Antibody variants against a Methanobacteriaceae protein adenylyltransferase

Our target is a protein adenylyltransferase from Methanobacteriaceae: MQVLDLIKEHEQEIKDKYSVTKIGVFGSYARGEEKESSDVDVLVEFDEATYHNFIELIFFLEKLLDKKVDLVTTTGLSPYMKPTVEKEVLWCE

We start from this antibody Fv, numbered sequentially along each chain: VH: QVQLVESGGGVVRPGRSLRLSCAASGFTVRDHIMNWVRQAPGKGLEWVAYISAGVGNKYYRDSVKGRFTISRDDSKNTLYLQMNSLRTEDTAVYYCARFADVNVGTGELLDGGSVWGLGTTVTVSS VL: DIVMTQSPLSLSVTPGEPASISCRSSQSVLRSFGRNDLDWYLQKPGHSPQLLIYLASNRASGVPDRFSGSGSGTEYTLKISRVEAEDVGVYYCMQRVSSTPTFGQGTKLEIK

Computed backbone of the complex, before any changes:
């Protein structure tokens, strides 16, 4: 899918600039059910999960994808959502 | 022991320039989003600009874009605001500030919250 | 820019009585999965602002439990269950959901 391919193309930059260790797509874009207005749900792990790394990555991804991004950390997933998200997430690597 | 100290304020005529400095101690400026916030006499708080941690992306309120430049010198642990083409509307106390940082995975407050300086006064008048 | 509108702009409260301050945003400041990027500050007379509440409802370190925050989306409330003399000052809400943070106009709290 084009969204995941764009993130993959910039994966090393994302890791270097924002202390990201893992990044992937879930939700409607991972299931192929997205509409043009759909937010892109992104799952991330940080080496340093600071507000700075989090907010600046959102701004970067929104510019890259030209879409609204909902960024979630793996530790920030609720226990009720975690099984669903883990089954569907498409990781960059 | 965390502290921010602003300096460089003064009285200037419209159209002139000033550079504000903010010296930090007890933490590393490069590791945080750093802000300038101003307060006109008898008025509320107004965000002016911030510089991001690390990369140093810069963001400005619309009314100062093209006139003000935020920057930092990591070797001096110091934040700056270069203010060009000053207007009477820029008259205010200028604070430098670190807003609250949180661990976004856990929601936990980091480093005890926000840090603000005491401010430096800029007066722009004829 | 996201406009933050506080009400009331001024409060006069008898010590020991409750106070409530609202903050309305022109756009949602709720992030996905329930995060509200809204903070509350108190500026005591002659002082720099100090953080009271972060992420809409969490008390900062050392803030008494008589302060509480609530709300979601576009409407947020700061409550003081029993006002004390030390609570005098101006209260500001601030959003950080965008790359251009904005403050409310402030609510001045005074003691009757």

Nothing here comes from a measurement; every structure and every outcome is a prediction.

We begin with light-chain D37F, and predicted affinity improves greatly. The starting antibody cannot be placed reliably on the target, so we have no old contacts to compare. The new phenylalanine, in CDR-L1, lies against target Y51 and F54, and those aromatic rings presumably welcome another ring more than a carboxylate. This variant becomes the parent, the best design so far, on which we build.

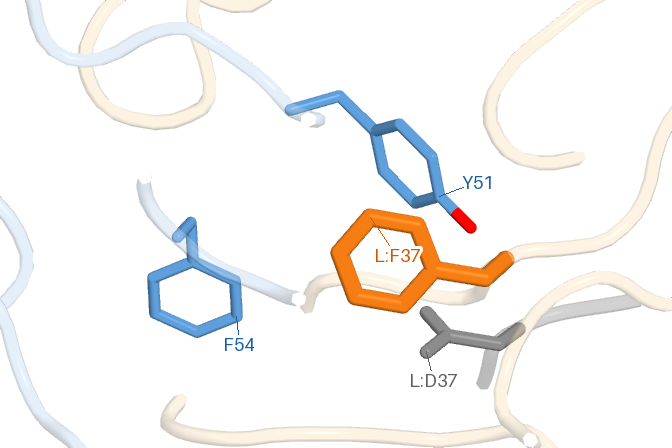
Light-chain D37F beside target Y51 and F54, with the old side chain gray, the new one orange and the target's residues blue. In every panel, a dashed line is a polar contact in that particular model; the text follows the consensus of the predictions, so the two can differ.

Heavy-chain D101L is worth a look, because it severely impairs predicted binding. This CDR-H3 aspartate hydrogen-bonds to the backbone of target Y51 and H52, and to the H52 side chain. Leucine cannot make those bonds and only grazes the area, while heavy-chain L110 loses its packing on target T50. The site seems to need a hydrogen-bond acceptor, and we keep the parent.

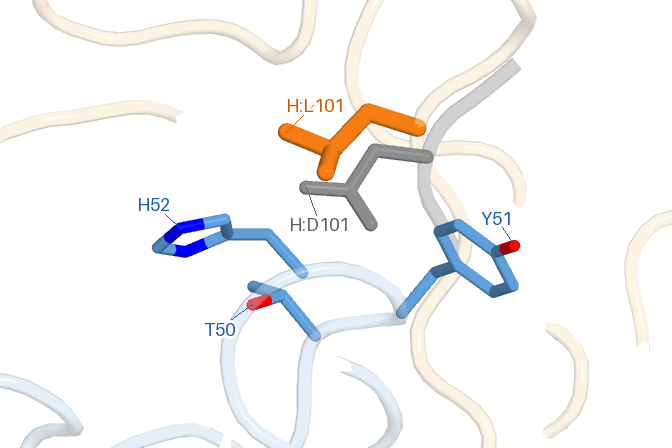
Heavy-chain D101L with target T50, Y51 and H52.

Applied to the parent, light-chain R96L is predicted to disfavor binding. In CDR-L3, the arginine both packs against target Y51 and bonds to it through its own backbone. Leucine keeps the bond but loses the packing, perhaps for lack of reach. The hydrogen bond from light-chain S32 to target D70 also goes. Arginine stays.

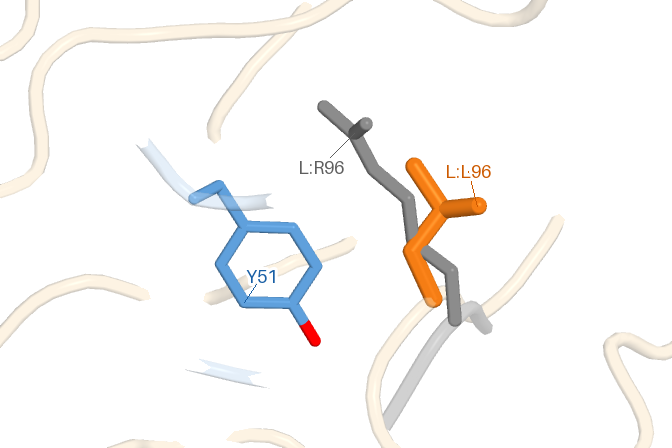
Light-chain R96L next to target Y51.

In round four, heavy-chain V102F raises predicted affinity. The backbone of this CDR-H3 residue pairs with that of target Y51 either way, but phenylalanine also packs against the tyrosine. Light-chain F37 gains contact with target I55, while heavy-chain I33 loses target Y51. The added packing apparently outweighs the loss, and we carry this change forward.

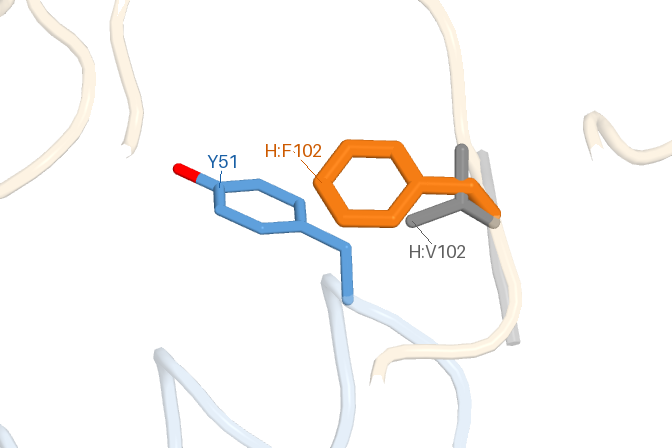
Heavy-chain V102F next to target Y51.

Heavy-chain F102L+V104Q with light-chain R35Y+F37W deserves a look, because modelled binding falls sharply. In the parent, heavy-chain F102 and V104 and light-chain F37 all rest on target Y51, whereas light-chain R35 has no lasting contact. The variant has no dependable pose. Disturbing three partners of one tyrosine may be too much, but we cannot single out a culprit, and the parent stands.

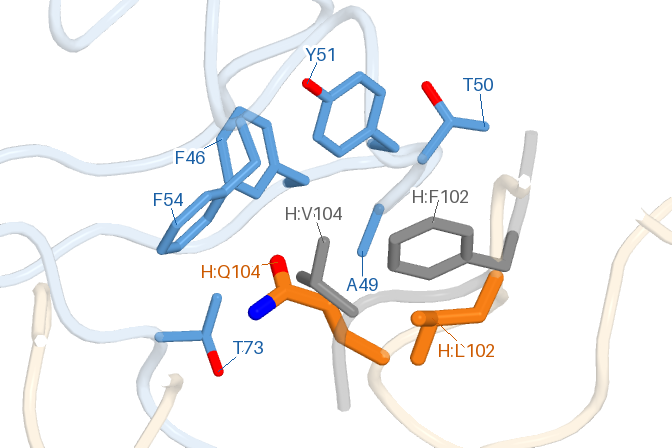
Heavy-chain V104Q+F102L with target A49, Y51, F54 and nearby residues.

Made on that same parent, light-chain F37I+S98V disfavors binding in the prediction. Phenylalanine covers target Y51, F54 and I55, while isoleucine reaches only Y51. Light-chain position 98 just brushes target F59 before and after. Light-chain R31 also loses its salt bridge to target E62, and light-chain F33 its packing on target V72. Poorer coverage of the hydrophobic patch is the likelier cause, and we keep neither change.

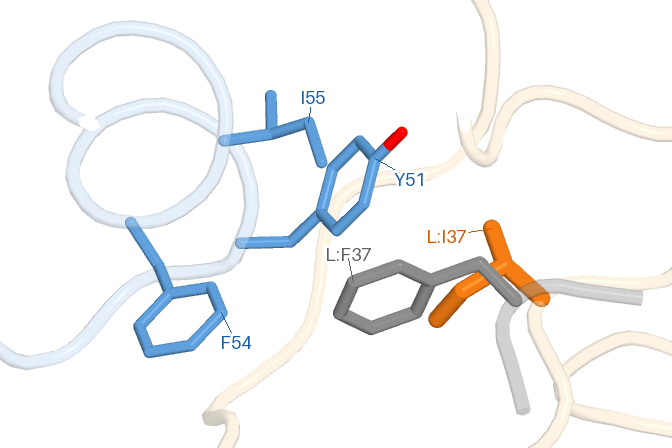
Light-chain F37I with target Y51, F54 and I55.

For heavy-chain N103D+V104I with light-chain R31Y+S32A, predicted affinity is about the same. The light-chain tyrosine gives up the salt bridge to target E62, but packs more broadly and bonds to the backbone of target V69 and L71. The alanine trades serine's hydrogen bonds for packing on target D70. Heavy-chain I104 holds target A49 and F54 but lets go of Y51, and its neighbor at 103 remains marginal. Gains and losses may cancel, so we stay with the parent.

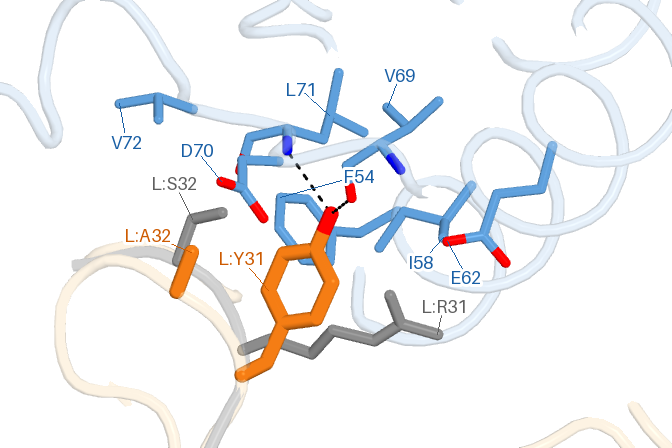
Light-chain R31Y+S32A among target F54, I58, E62 and V69 through V72.

Round eight, heavy-chain I33E+N103D with light-chain F33Q+F37M, is interesting because predicted binding hardly moves. Light-chain F33 only packs on target V72; glutamine keeps that and adds hydrogen bonds to target T73 and G76. CDR-H2 also gains contacts with target E56 and F59. Against that, the heavy-chain glutamate loses isoleucine's packing on target H52, the methionine misses target I55, and light-chain S32 releases target D70. This looks like another even trade, and we carry none of it forward.

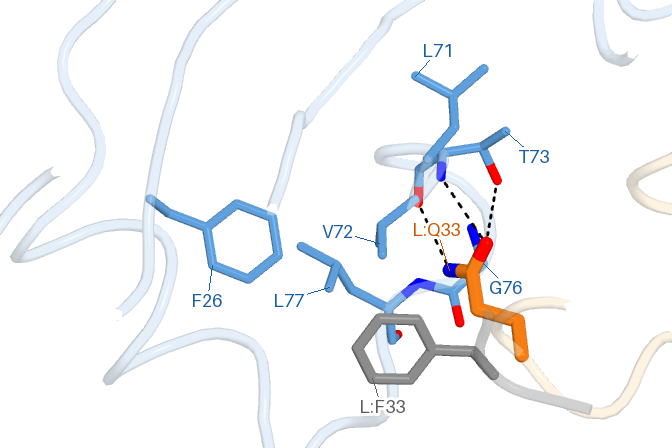
Light-chain F33Q with target V72, T73, G76 and their neighbors.

Applied alone, heavy-chain N103Y is expected to disfavor binding strongly. The asparagine scarcely meets target A49, so you might think it free to vary. Yet with tyrosine the antibody adopts a different pose, the ring just skimming target F54 and L71. Perhaps the original arrangement cannot accommodate that bulk in CDR-H3. We keep asparagine.

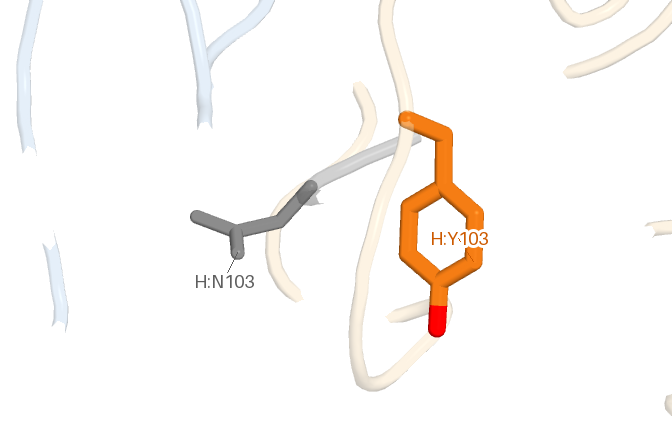
Heavy-chain N103Y, with the old binder laid onto the new pose.

With light-chain S32E+F33I+F37W+S99A, predicted affinity is badly compromised. Serine 32 hydrogen-bonds to target D70 and the L71 backbone, whereas glutamate brings a negative charge close to target D41 and D70. The isoleucine packs on target F54 instead of V72, while the tryptophan and alanine keep their predecessors' partners. Charge repulsion is a plausible explanation, though this round does not isolate it. The parent stays.

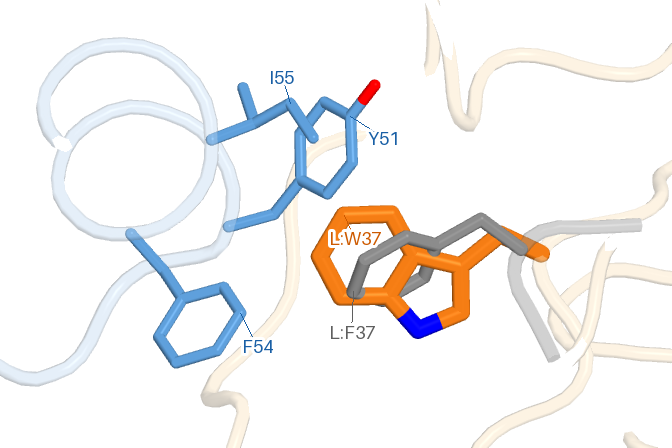
Light-chain F37W against target Y51, F54 and I55.

Heavy-chain A100F merits a moment, because it impairs modelled binding. The CDR-H3 alanine lightly touches target Y51, and phenylalanine finds no steady partner. Other heavy-chain residues actually gain contacts with target Y51 and E56, so the contacts do not explain the decline. We retain alanine.

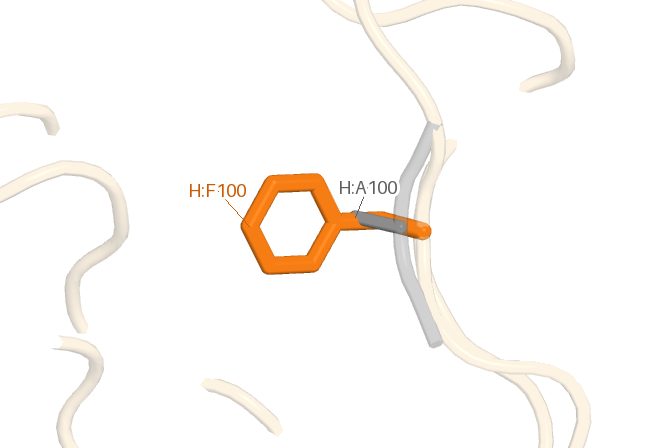
A close view of heavy-chain A100F.

Introduced into the parent, heavy-chain D31L+V55E+Y59T+D101L heavily disfavors predicted binding. Heavy-chain positions 31 and 59 lose only faint contacts, and 55 still packs on target K17. Leucine 101, however, again forfeits the hydrogen bonds to target Y51 and H52, and packing on target E56 and A49 is lost elsewhere. Since D101L alone does severe harm in round two, it is our main suspect. We drop the set.

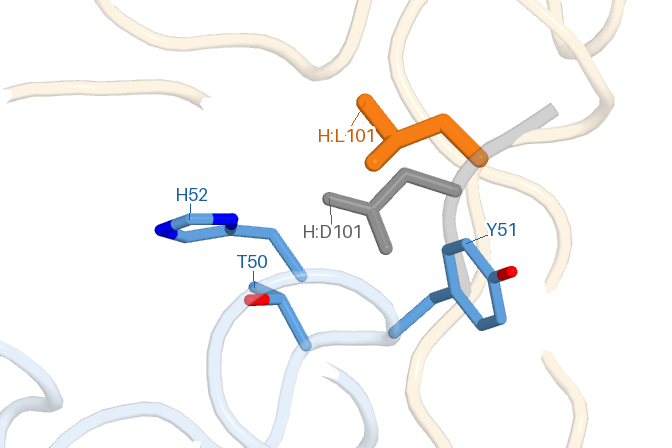
Heavy-chain D101L beside target T50, Y51 and H52.

For heavy-chain N103W, computed affinity drops steeply. As with tyrosine, the pose changes: in place of asparagine's glancing contact with target A49, tryptophan lies on target V72 and G76. Two single changes now suggest that a large aromatic here is incompatible with the parent's pose. Asparagine stays again.

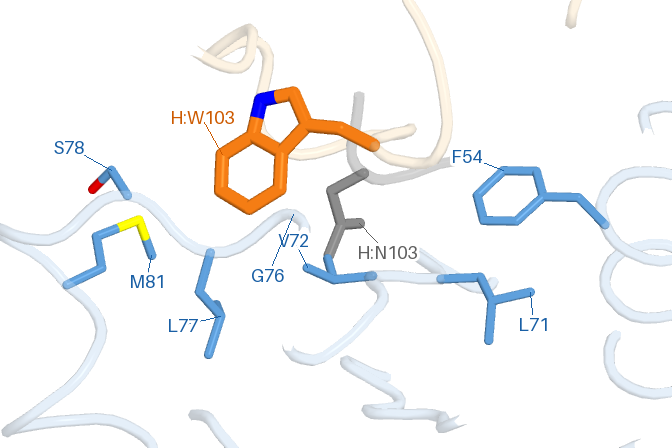
Heavy-chain N103W near target F54, V72, G76 and their neighbors, with the old binder laid onto the new pose.

Light-chain F33Q+V97Y is worth a look, because it improves predicted binding. As in round eight, glutamine keeps the packing on target V72, adds G76, and hydrogen-bonds to the T73 side chain and the backbone of T73 and G76. Light-chain position 97, in CDR-L3, stays on the fringe. Packing around target Y51, F54 and I55 is reshuffled, and the light chain's salt bridge to target E62 and bond to D70 are lost. Glutamine's amide seems well matched to this stretch, but we cannot separate the two changes, and both enter the new parent.

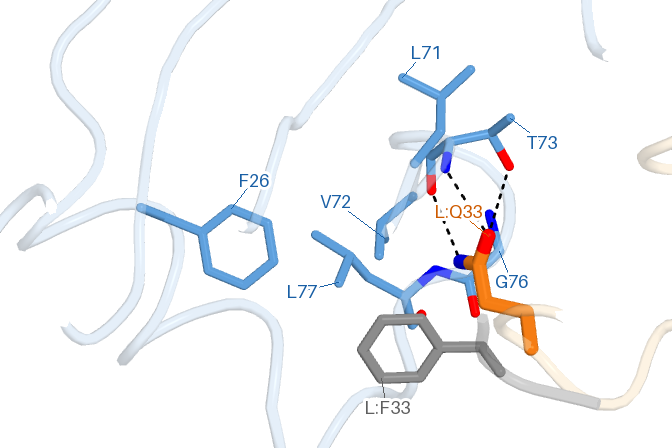
Light-chain F33Q beside target V72, T73, G76 and surrounding residues.

Applied to this parent, light-chain Q33S+S99L is predicted to disfavor binding by a wide margin. Serine is polar but apparently too short to replace glutamine's bonds and packing. Light-chain position 99 rests on target F59 either way. Farther off, heavy-chain D101 loses its bonds to target H52, and heavy-chain V104 its packing on target Y51. Either change could contribute, and we take neither.

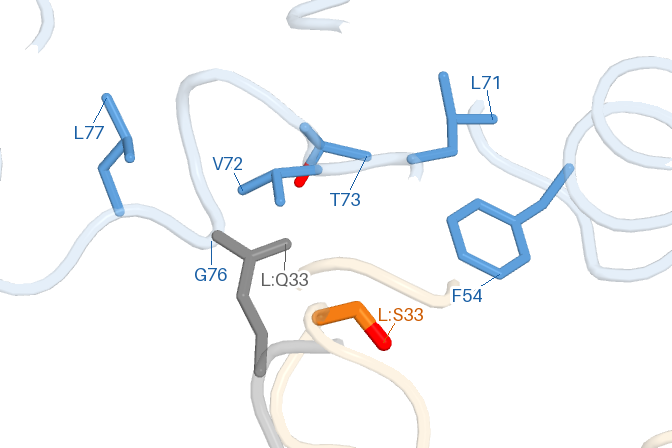
Light-chain Q33S with target F54, L71, V72, T73, G76 and L77.

For heavy-chain F99G+G105D with light-chain S32A+R35L, predicted affinity improves. Heavy-chain G105 has no stable contact, but aspartate there hydrogen-bonds to target T73 and packs on T73 and T75. Light-chain L35 keeps arginine's packing on target F54 while giving up its bond to T73, so the aspartate may be taking over that job. Light-chain A32 loses serine's bond to the target L71 backbone, and heavy-chain position 99 has no steady partner in either form. CDR-H2 gains bonds to target H52 and E56, while heavy-chain D101 loses its bond to the target H52 side chain and light-chain Q33 its bond to target G76. The credit belongs to the group, which we carry forward whole.

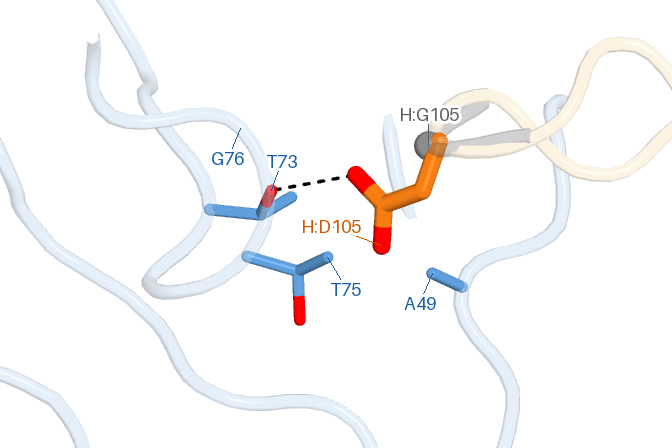
Heavy-chain G105D with target A49, T73, T75 and G76.

Heavy-chain F102M is instructive, because it leaves predicted binding about where it is. Methionine preserves both the backbone bond and the packing with target Y51, although light-chain F37 slips off target I55. Taken with the earlier valine, this suggests that hydrophobic reach matters here more than aromaticity. The parent keeps phenylalanine.

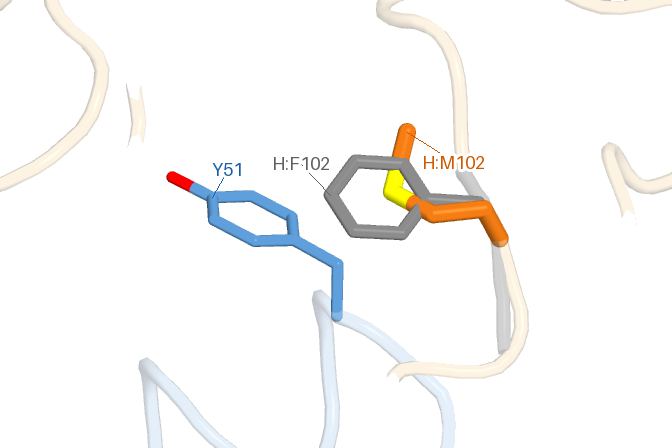
Heavy-chain F102M next to target Y51.

Our best design therefore comes from round sixteen, and it is predicted to bind far better than the start, with a confidently modelled interface. It carries heavy-chain F99G+V102F+G105D and light-chain S32A+F33Q+R35L+D37F+V97Y: VH: QVQLVESGGGVVRPGRSLRLSCAASGFTVRDHIMNWVRQAPGKGLEWVAYISAGVGNKYYRDSVKGRFTISRDDSKNTLYLQMNSLRTEDTAVYYCARGADFNVDTGELLDGGSVWGLGTTVTVSS VL: DIVMTQSPLSLSVTPGEPASISCRSSQSVLRAQGLNFLDWYLQKPGHSPQLLIYLASNRASGVPDRFSGSGSGTEYTLKISRVEAEDVGVYYCMQRYSSTPTFGQGTKLEIK

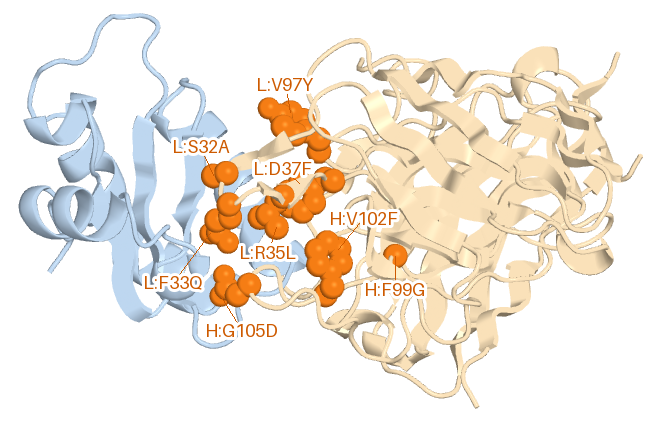
The whole final complex, with the target pale blue, the binder pale orange and side chains that differ from the start as orange spheres.

So what does this target want? Above all, the predictions favor nonpolar cover over target Y51, F54 and I55. That means phenylalanine at light-chain 37, phenylalanine or methionine at heavy-chain 102, and support from heavy-chain V104 and the long side chain of light-chain R96. Beside that patch they favor aspartate at heavy-chain 101, accepting hydrogen bonds from the backbone of target Y51 and H52, while the CDR-H3 backbone pairs with target A49 and Y51.

Around this core, the favored designs offer polar partners: CDR-H2 tyrosines and asparagine for target E56, and light-chain Q33 and heavy-chain D105 for target T73, though those last two are only tested alongside other changes. The predictions argue against aspartate at light-chain 37, leucine at heavy-chain 101 or light-chain 96, and large aromatics at heavy-chain 100 or 103, however lightly those two positions touch the target. Less certainly, they favor keeping negative charge away from target D41 and D70.